Researcher: A leucine on one of the target's strands lies against a cluster of greasy binder side chains. The target is pyridoxamine 5'-phosphate oxidase from Methanomicrobia, or possibly one domain of it.

Its sequence: MHVVQWHQVIITVKELPKKVQDLFNDDQAVKVLATQAKNGMLHAVPLGSLRALAPNTLIFANILAKETHANMEETLKRGGWVSALAIKGGEAYQVRCKAKTYMTSGPAYDRMSEVLKARGMTAAGVWLLEPIEVINQSPGPNAGKPM

The starting minibinder, 72 residues long: QNFLAGFFTKEDKERVTKRKRKALLKRMKAEGVTSEEDREVVRILERGNPNDEELDLILVAAMRFAPEDFFQ

Computed backbone of the complex, before any changes:
Amino acid sequence: MHVVQWHQVIITVKELPKKVQDLFNDDQAVKVLATQAKNGMLHAVPLGSLRALAPNTLIFANILAKETHANMEETLKRGGWVSALAIKGGEAYQVRCKAKTYMTSGPAYDRMSEVLKARGMTAAGVWLLEPIEVINQSPGPNAGKPM
Amino acid sequence: QNFLAGFFTKEDKERVTKRKRKALLKRMKAEGVTSEEDREVVRILERGNPNDEELDLILVAAMRFAPEDFFQ
Repeated sequence: MHVVQWHQVIITVKELPKKVQDLFNDDQAVKVLATQAKNGMLHAVPLGSLRALAPNTLIFANILAKETHANMEETLKRGGWVSALAIKGGEAYQVRCKAKTYMTSGPAYDRMSEVLKARGMTAAGVWLLEPIEVINQSPGPNAGKPM
Repeated sequence: QNFLAGFFTKEDKERVTKRKRKALLKRMKAEGVTSEEDREVVRILERGNPNDEELDLILVAAMRFAPEDFFQ
């Protein structure tokens, strides 16, 4: 057992299992992000650009989601959580995340912007999320269990 | 398939200069790292001379820990 001696200033990242990364990166999967406003109101939106960039990182583009973006900024400021969900067929995975950073330039922004421009869309920026907890939501004996 | 493979361009990787890598290492140590991926990046940065796949990992860490240093 590894004891983290700096836990009061460090958030422990959960590295995503390969099958969770694969589902988030599958263009045929539905991807949803749930966020919370300052006043507590919940917001859920499908985000086609939501992907696993690395085992410790989810990424999505801010296109026209004003409420999601405002909720993300508030979450980053307060150190709160958001929830990402990927669904396809008999597989569903929920990832609870911290907001990590927002970028309006640089490599990740540029690469996402190229993809979106081909579809006639423009991103205002990109968000990075830090996975903290993974919950299996696939129907069956493992439903609701941490992974 | 690893989404990261092929996501960043050669030009993106060429911008990961020695000065930027030093700054990133300092930021990662100051904030503290809690994932094996980030611990691997720290090891790579301490060793120096990253290869192409290692530059992908460094770029992800750079955007998470020091994004302002990689803006143009």

Modeller: That leucine is Leu53. Every structure here is computed, and every outcome comes from comparing predicted interfaces, with nothing measured.

Researcher: What happens to the binder with leucine in place of Phe7, leucine in place of Glu31 and isoleucine in place of Glu36?

Modeller: It becomes a far poorer predicted binder, with no reliable pose. Phe7, on helix 1, lies against the target's Leu53, Ala108 and Arg111. Glu31 forms a salt bridge with target Lys100, and Glu36's backbone hydrogen-bonds to target Glu15. The blame can't be divided.

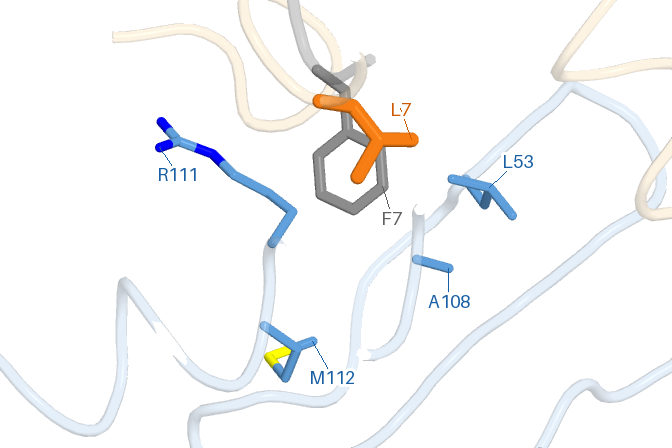
Leucine (orange) in place of Phe7 (gray), with target Leu53, Ala108, Arg111 and Met112 in blue. These views use one predicted model apiece and draw its polar contacts as dashes; only those that persist from model to model count as bonds in the text.

Researcher: And just glutamine in place of Phe7?

Modeller: Predicted binding is far poorer, and the placement is uncertain. A polar amide probably can't replace a broad ring covering the target's Leu53 and Ala108.

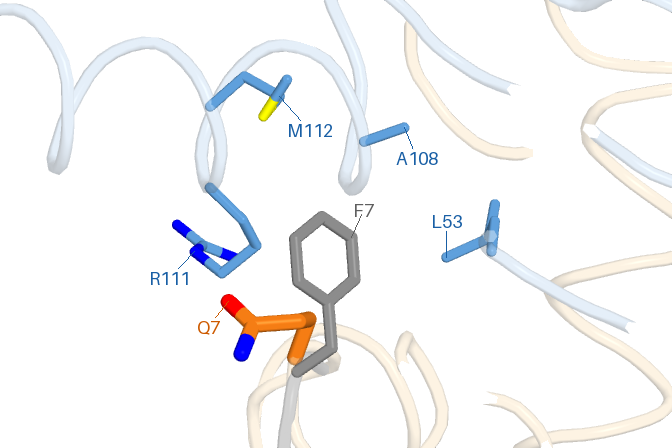
Glutamine in place of Phe7, overlaid on the earlier pose near target Leu53, Ala108 and Arg111.

Researcher: Alanine in place of Val60?

Modeller: This is a much poorer predicted binder, without a dependable pose. Val60 meets target Leu53 from helix 5, and trimming it to a methyl group likely leaves a gap.

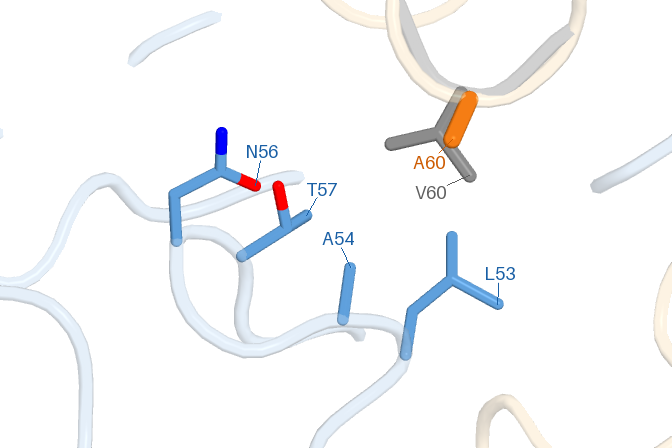
Alanine in place of Val60, overlaid on the earlier pose near target Leu53 and Ala54.

Researcher: Tyrosine in place of Phe8?

Modeller: The mutant is a far poorer predicted binder. Phe8, in a loop, rests on target Pro107. The added hydroxyl may be hard to accommodate there, though the pose is too uncertain to tell.

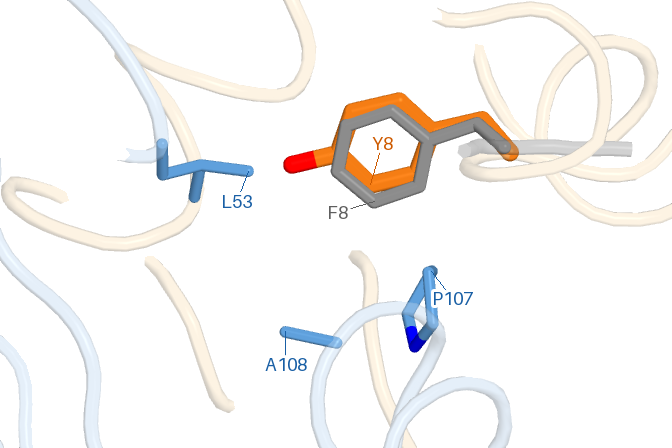
Tyrosine in place of Phe8, overlaid on the earlier pose near target Pro107 and Ala108.

Researcher: Take histidine in place of Phe3, tyrosine in place of Phe7 and valine in place of Gln72.

Modeller: They give a far poorer predicted binder that finds no convincing position. Phe3, on helix 1, contacts the target's Asn25, Arg51 and Leu53, while the terminal Gln72 only grazes target Ser105. I suspect the more polar rings near Leu53, but neither is isolated.

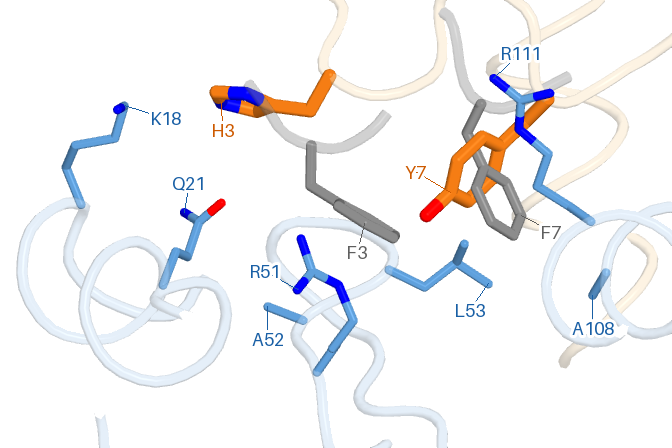
Tyrosine in place of Phe7 and histidine in place of Phe3, near target Arg51, Leu53 and Arg111.

Researcher: Valine in place of Phe7, isoleucine in place of Val60 and tyrosine in place of Phe65?

Modeller: Predicted binding is poorer, with an unreliable pose. Phe65, on helix 5, hardly reaches target Lys100. The other swaps reshape the packing around target Leu53, so being hydrophobic may not suffice without the matching shape.

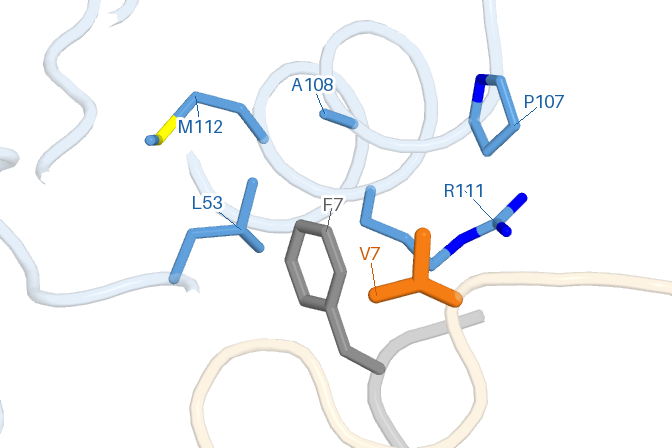
Valine in place of Phe7, near target Leu53, Ala108 and Arg111.

Researcher: What about alanine in place of Leu4?

Modeller: That makes a poorer predicted binder. Leu4 reaches from helix 1 onto target Leu53, which alanine only brushes. The lost hydrophobic cover probably explains it.

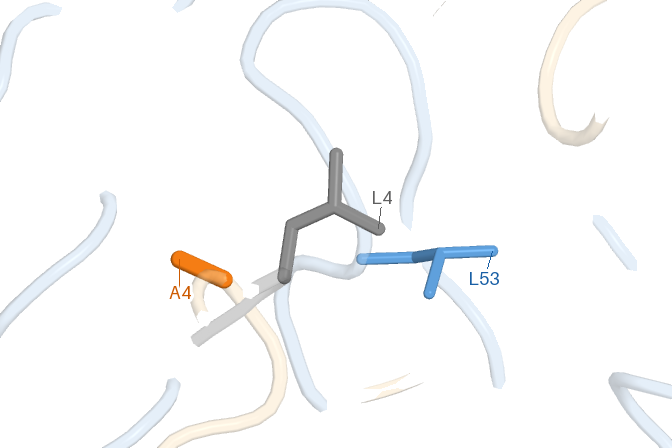
Alanine in place of Leu4, beside target Leu53.

Researcher: Threonine in place of Glu37?

Modeller: This is a far better predicted binder and becomes the current lead. Glu37, on helix 4, holds a negative charge close to the target's Glu15. Threonine keeps the backbone hydrogen bond to Glu15 and adds one from its side chain, staying against target Asn56 while leaving Pro55. Repulsion apparently gives way to attraction. The binder's Ser35 and Glu36 also engage Glu15 further, and Phe7 picks up target Met112.

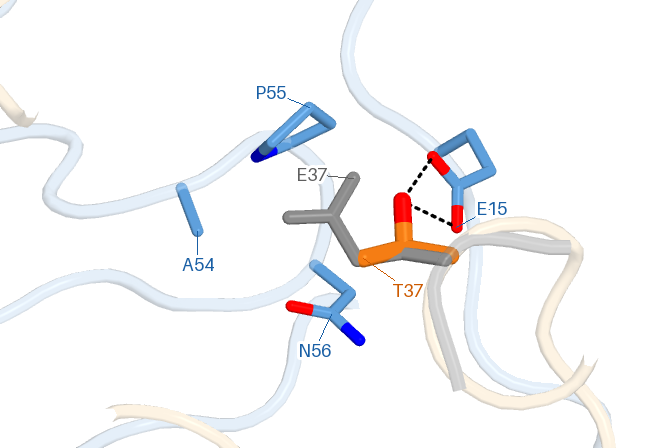
Threonine in place of Glu37, near target Glu15, Pro55 and Asn56.

Researcher: On that lead, tryptophan in place of Leu4, lysine in place of Thr37 and valine in place of Arg64?

Modeller: The result is a much poorer predicted binder with no trustworthy pose. Valine can't keep the salt bridge from Arg64, on helix 5, to target Glu130. Threonine's hydroxyl is gone too, and tryptophan may crowd target Leu53. Any of these could be responsible.

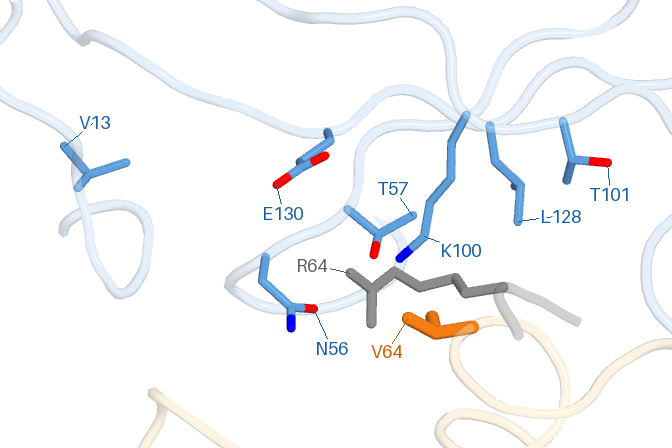
Valine in place of Arg64, near target Asn56, Lys100 and Glu130.

Researcher: Arginine in place of Ala23, lysine in place of Glu40 and glycine in place of Glu68?

Modeller: Predicted binding is about the same, so the lead stands. These positions, in helix 3, helix 4 and a loop, make no lasting target contact before or after. The binder's Thr9 gains a hydrogen bond to target Arg111, without evident benefit.

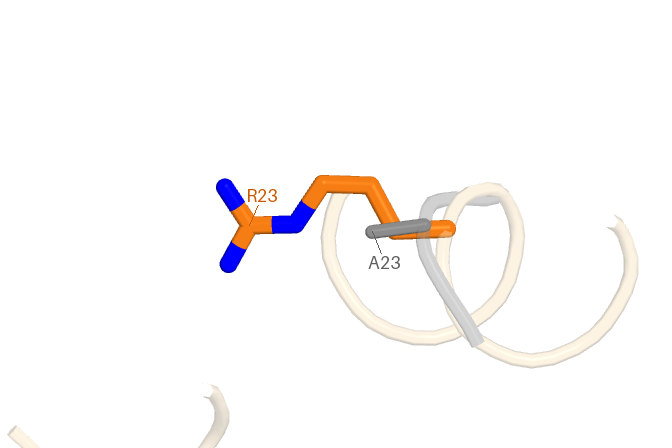
Arginine in place of Ala23, with no target residue close enough to draw.

Researcher: Tryptophan in place of Arg15, asparagine in place of Asp38 and alanine in place of Val60?

Modeller: Together they make a far poorer predicted binder, uncertainly placed. Arg15, on helix 2, skims the target's Pro107 and Asp110, and Asp38 hydrogen-bonds to target Asn56. Alanine at 60 is already costly alone, so this says little about the others.

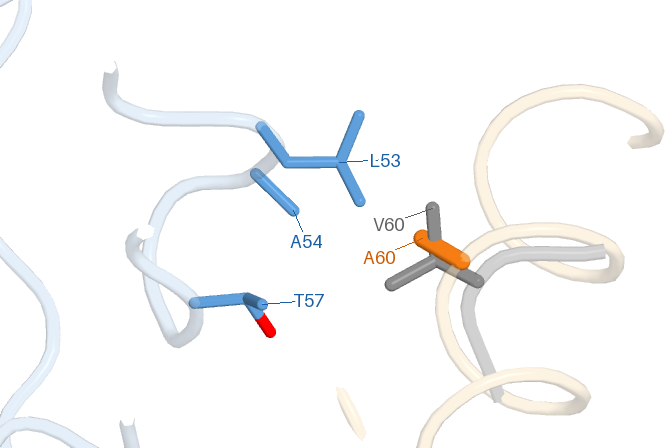
Alanine in place of Val60, near target Leu53, Ala54 and Thr57.

Researcher: Aspartate in place of Glu36, lysine in place of Leu59 and tyrosine in place of Arg64?

Modeller: The mutant is a far poorer predicted binder, and its pose is unresolved. Glu36 lies against target Glu15, and Leu59 on helix 5 lightly touches target Pro107. Tyrosine can't supply Arg64's charge to target Glu130, a plausible but unseparated cause.

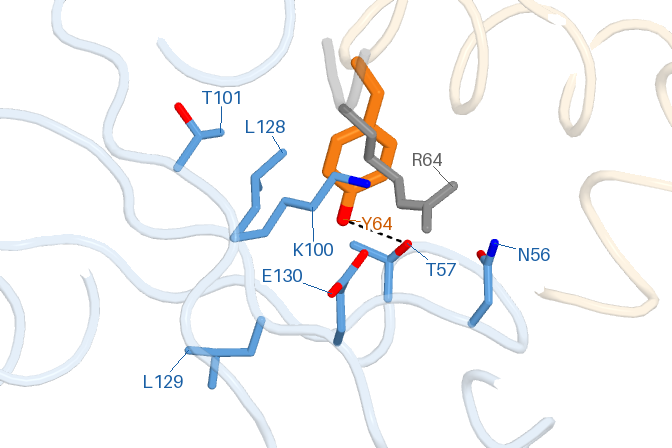
Tyrosine in place of Arg64, near target Asn56, Lys100 and Glu130.

Researcher: Alanine in place of Ser35, asparagine in place of Glu36 and glutamate in place of Val60?

Modeller: Predicted binding is much poorer, with no settled pose. Alanine lacks the hydroxyl that links the loop's Ser35 to the target's Glu15 and Asn56. Glutamate brings a charge to where Val60 covers target Leu53 and Ala54. Both look unfavorable, and the swap at 36 may contribute.

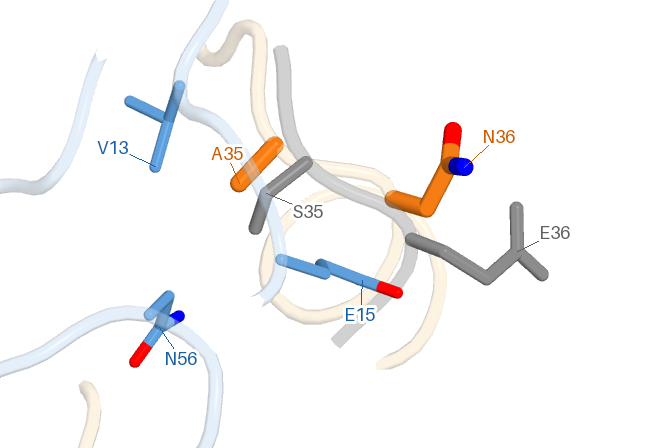
Alanine in place of Ser35 and asparagine in place of Glu36, near target Val13, Glu15 and Asn56.

Researcher: Tyrosine in place of Phe65, alone?

Modeller: It is neither a better nor a poorer predicted binder, and the lead stays. Neither ring holds a target contact. Hydrogen bonds appear from binder Thr9 to target Arg111 and from binder Arg64 to target Thr57, to no clear effect.

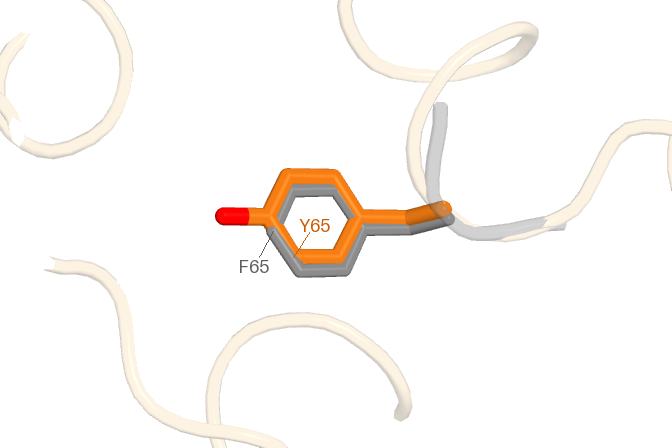
Tyrosine in place of Phe65, with no target residue within drawing range.

Researcher: Arginine in place of Ala23, alanine in place of Met63 and tyrosine in place of Phe65?

Modeller: This better predicted binder takes over as the current lead, with all three swaps. Met63, on helix 5, touches the target's Met103 and Ala108, while alanine keeps only Met103. Arg23 stays clear and Tyr65 grazes target Lys100. The binder's Glu68 now reaches target Met103 and hydrogen-bonds to Thr104's backbone, and Arg64 bonds to target Thr57, though Glu36 eases off target Glu15. A smaller residue at 63 may let the helix settle closer, but that swap isn't isolated.

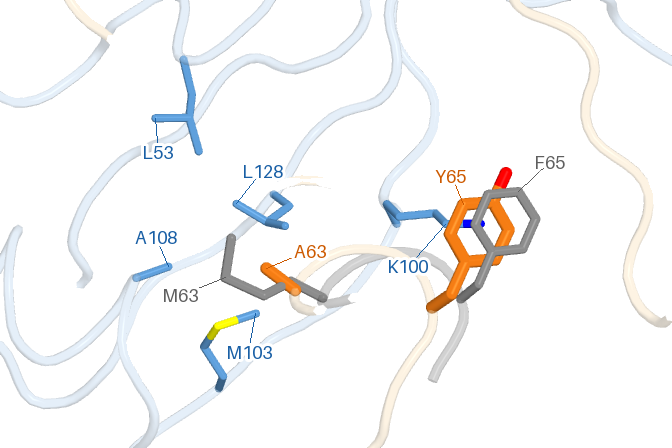
Alanine in place of Met63 and tyrosine in place of Phe65, near target Lys100, Met103 and Ala108.

Researcher: Glutamine in place of Phe3, methionine in place of Phe7 and alanine in place of Glu68?

Modeller: That yields a poorer predicted binder. Both helix 1 positions lose target Leu53, with Gln3 just brushing target Val115 and Met7 target Arg111. Ala68 gives up the hydrogen bonds to target Thr104, and binder Thr34 loses one to target Val13. The missing rings probably matter, though the losses come together.

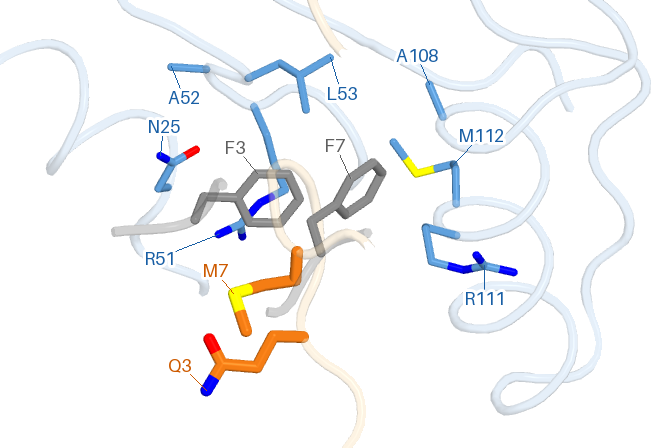
Methionine in place of Phe7 and glutamine in place of Phe3, near target Arg51, Leu53 and Arg111.

Researcher: Serine in place of Thr34, glutamate in place of Thr37 and aspartate in place of Glu68?

Modeller: Predicted binding is far poorer. Glu37 puts a negative charge back beside target Glu15, reversing the earlier helpful swap. Ser34 loses threonine's loop contacts with the target's Thr12 and Val13, and the shorter Asp68 no longer bonds to target Thr104. Both may add to the drop.

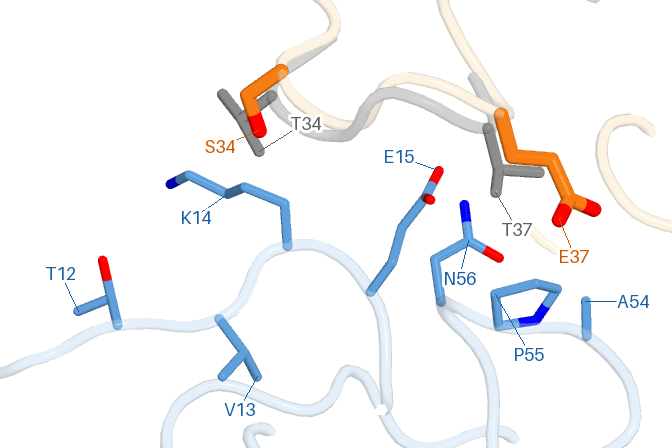
Glutamate in place of Thr37 and serine in place of Thr34, near target Thr12, Val13, Glu15 and Asn56.

Researcher: Asparagine in place of Gln1, alanine in place of Glu14 and lysine in place of Glu40?

Modeller: The mutant is a better predicted binder, and all three swaps are kept. Gln1 skims target Asp22, and asparagine also skims target Lys18 and Asn25. Position 14, on helix 2, and position 40 stay off the target. Elsewhere, the binder's Ala63 gains a backbone hydrogen bond to target Thr101, Arg64 lies against target Lys100, and Glu36 returns to target Glu15. The swaps' own contacts don't explain the gain.

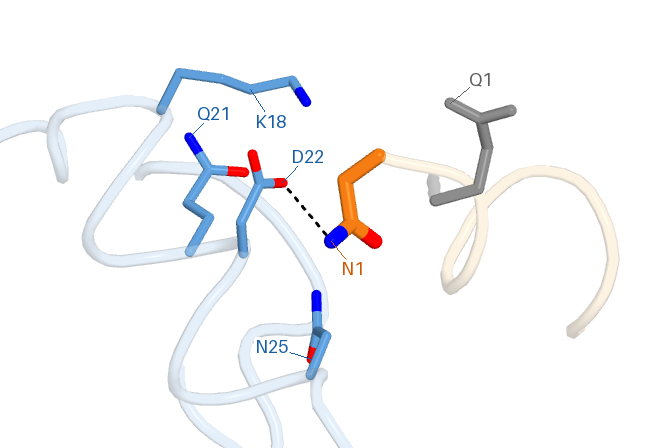
Asparagine in place of Gln1, near target Lys18, Asp22 and Asn25.

Researcher: Which design comes out best overall?

Modeller: That one, a far better predicted binder than the start, with a confidently modelled interface. It carries Asn1, Ala14, Arg23, Thr37, Lys40, Ala63 and Tyr65.

Its sequence: NNFLAGFFTKEDKARVTKRKRKRLLKRMKAEGVTSETDRKVVRILERGNPNDEELDLILVAAARYAPEDFFQ

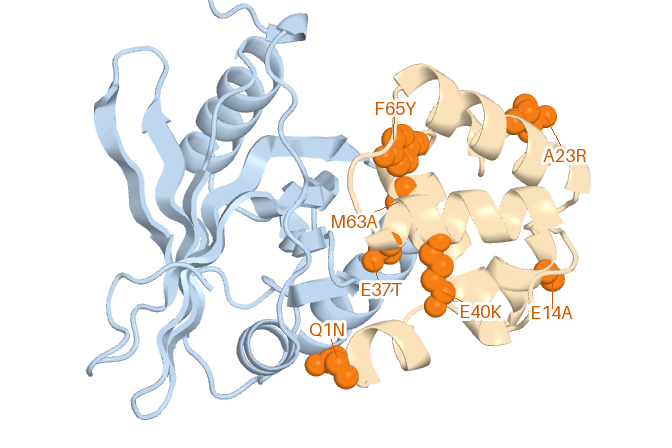
The final complex, with the target pale blue, the binder pale orange and side chains that differ from the start as orange spheres.

Researcher: So what does this target want from a binder?

Modeller: The predictions favor close hydrophobic cover of its Leu53 and the helix bearing Pro107, Ala108 and Arg111. The binder supplies that through Phe3, Leu4, Phe7, Phe8 and Val60, with single swaps supporting all but Phe3.

Beside the target's Glu15, they favor a small, neutral hydrogen-bond donor such as the binder's Thr37. Binder Thr34, Ser35 and Asp38 extend that polar network to target Val13 and Asn56. The modelled salt bridges also look worth keeping, though none is probed alone: binder Asp12 to target Arg111, Glu31 to Lys100, and Arg64 to Glu130. A small residue at binder position 63 appears compatible with target Met103.

They disfavor shrinking the hydrophobic side chains or making them polar, even by a hydroxyl on Phe8, and placing an acid at binder position 37, next to the target's Glu15.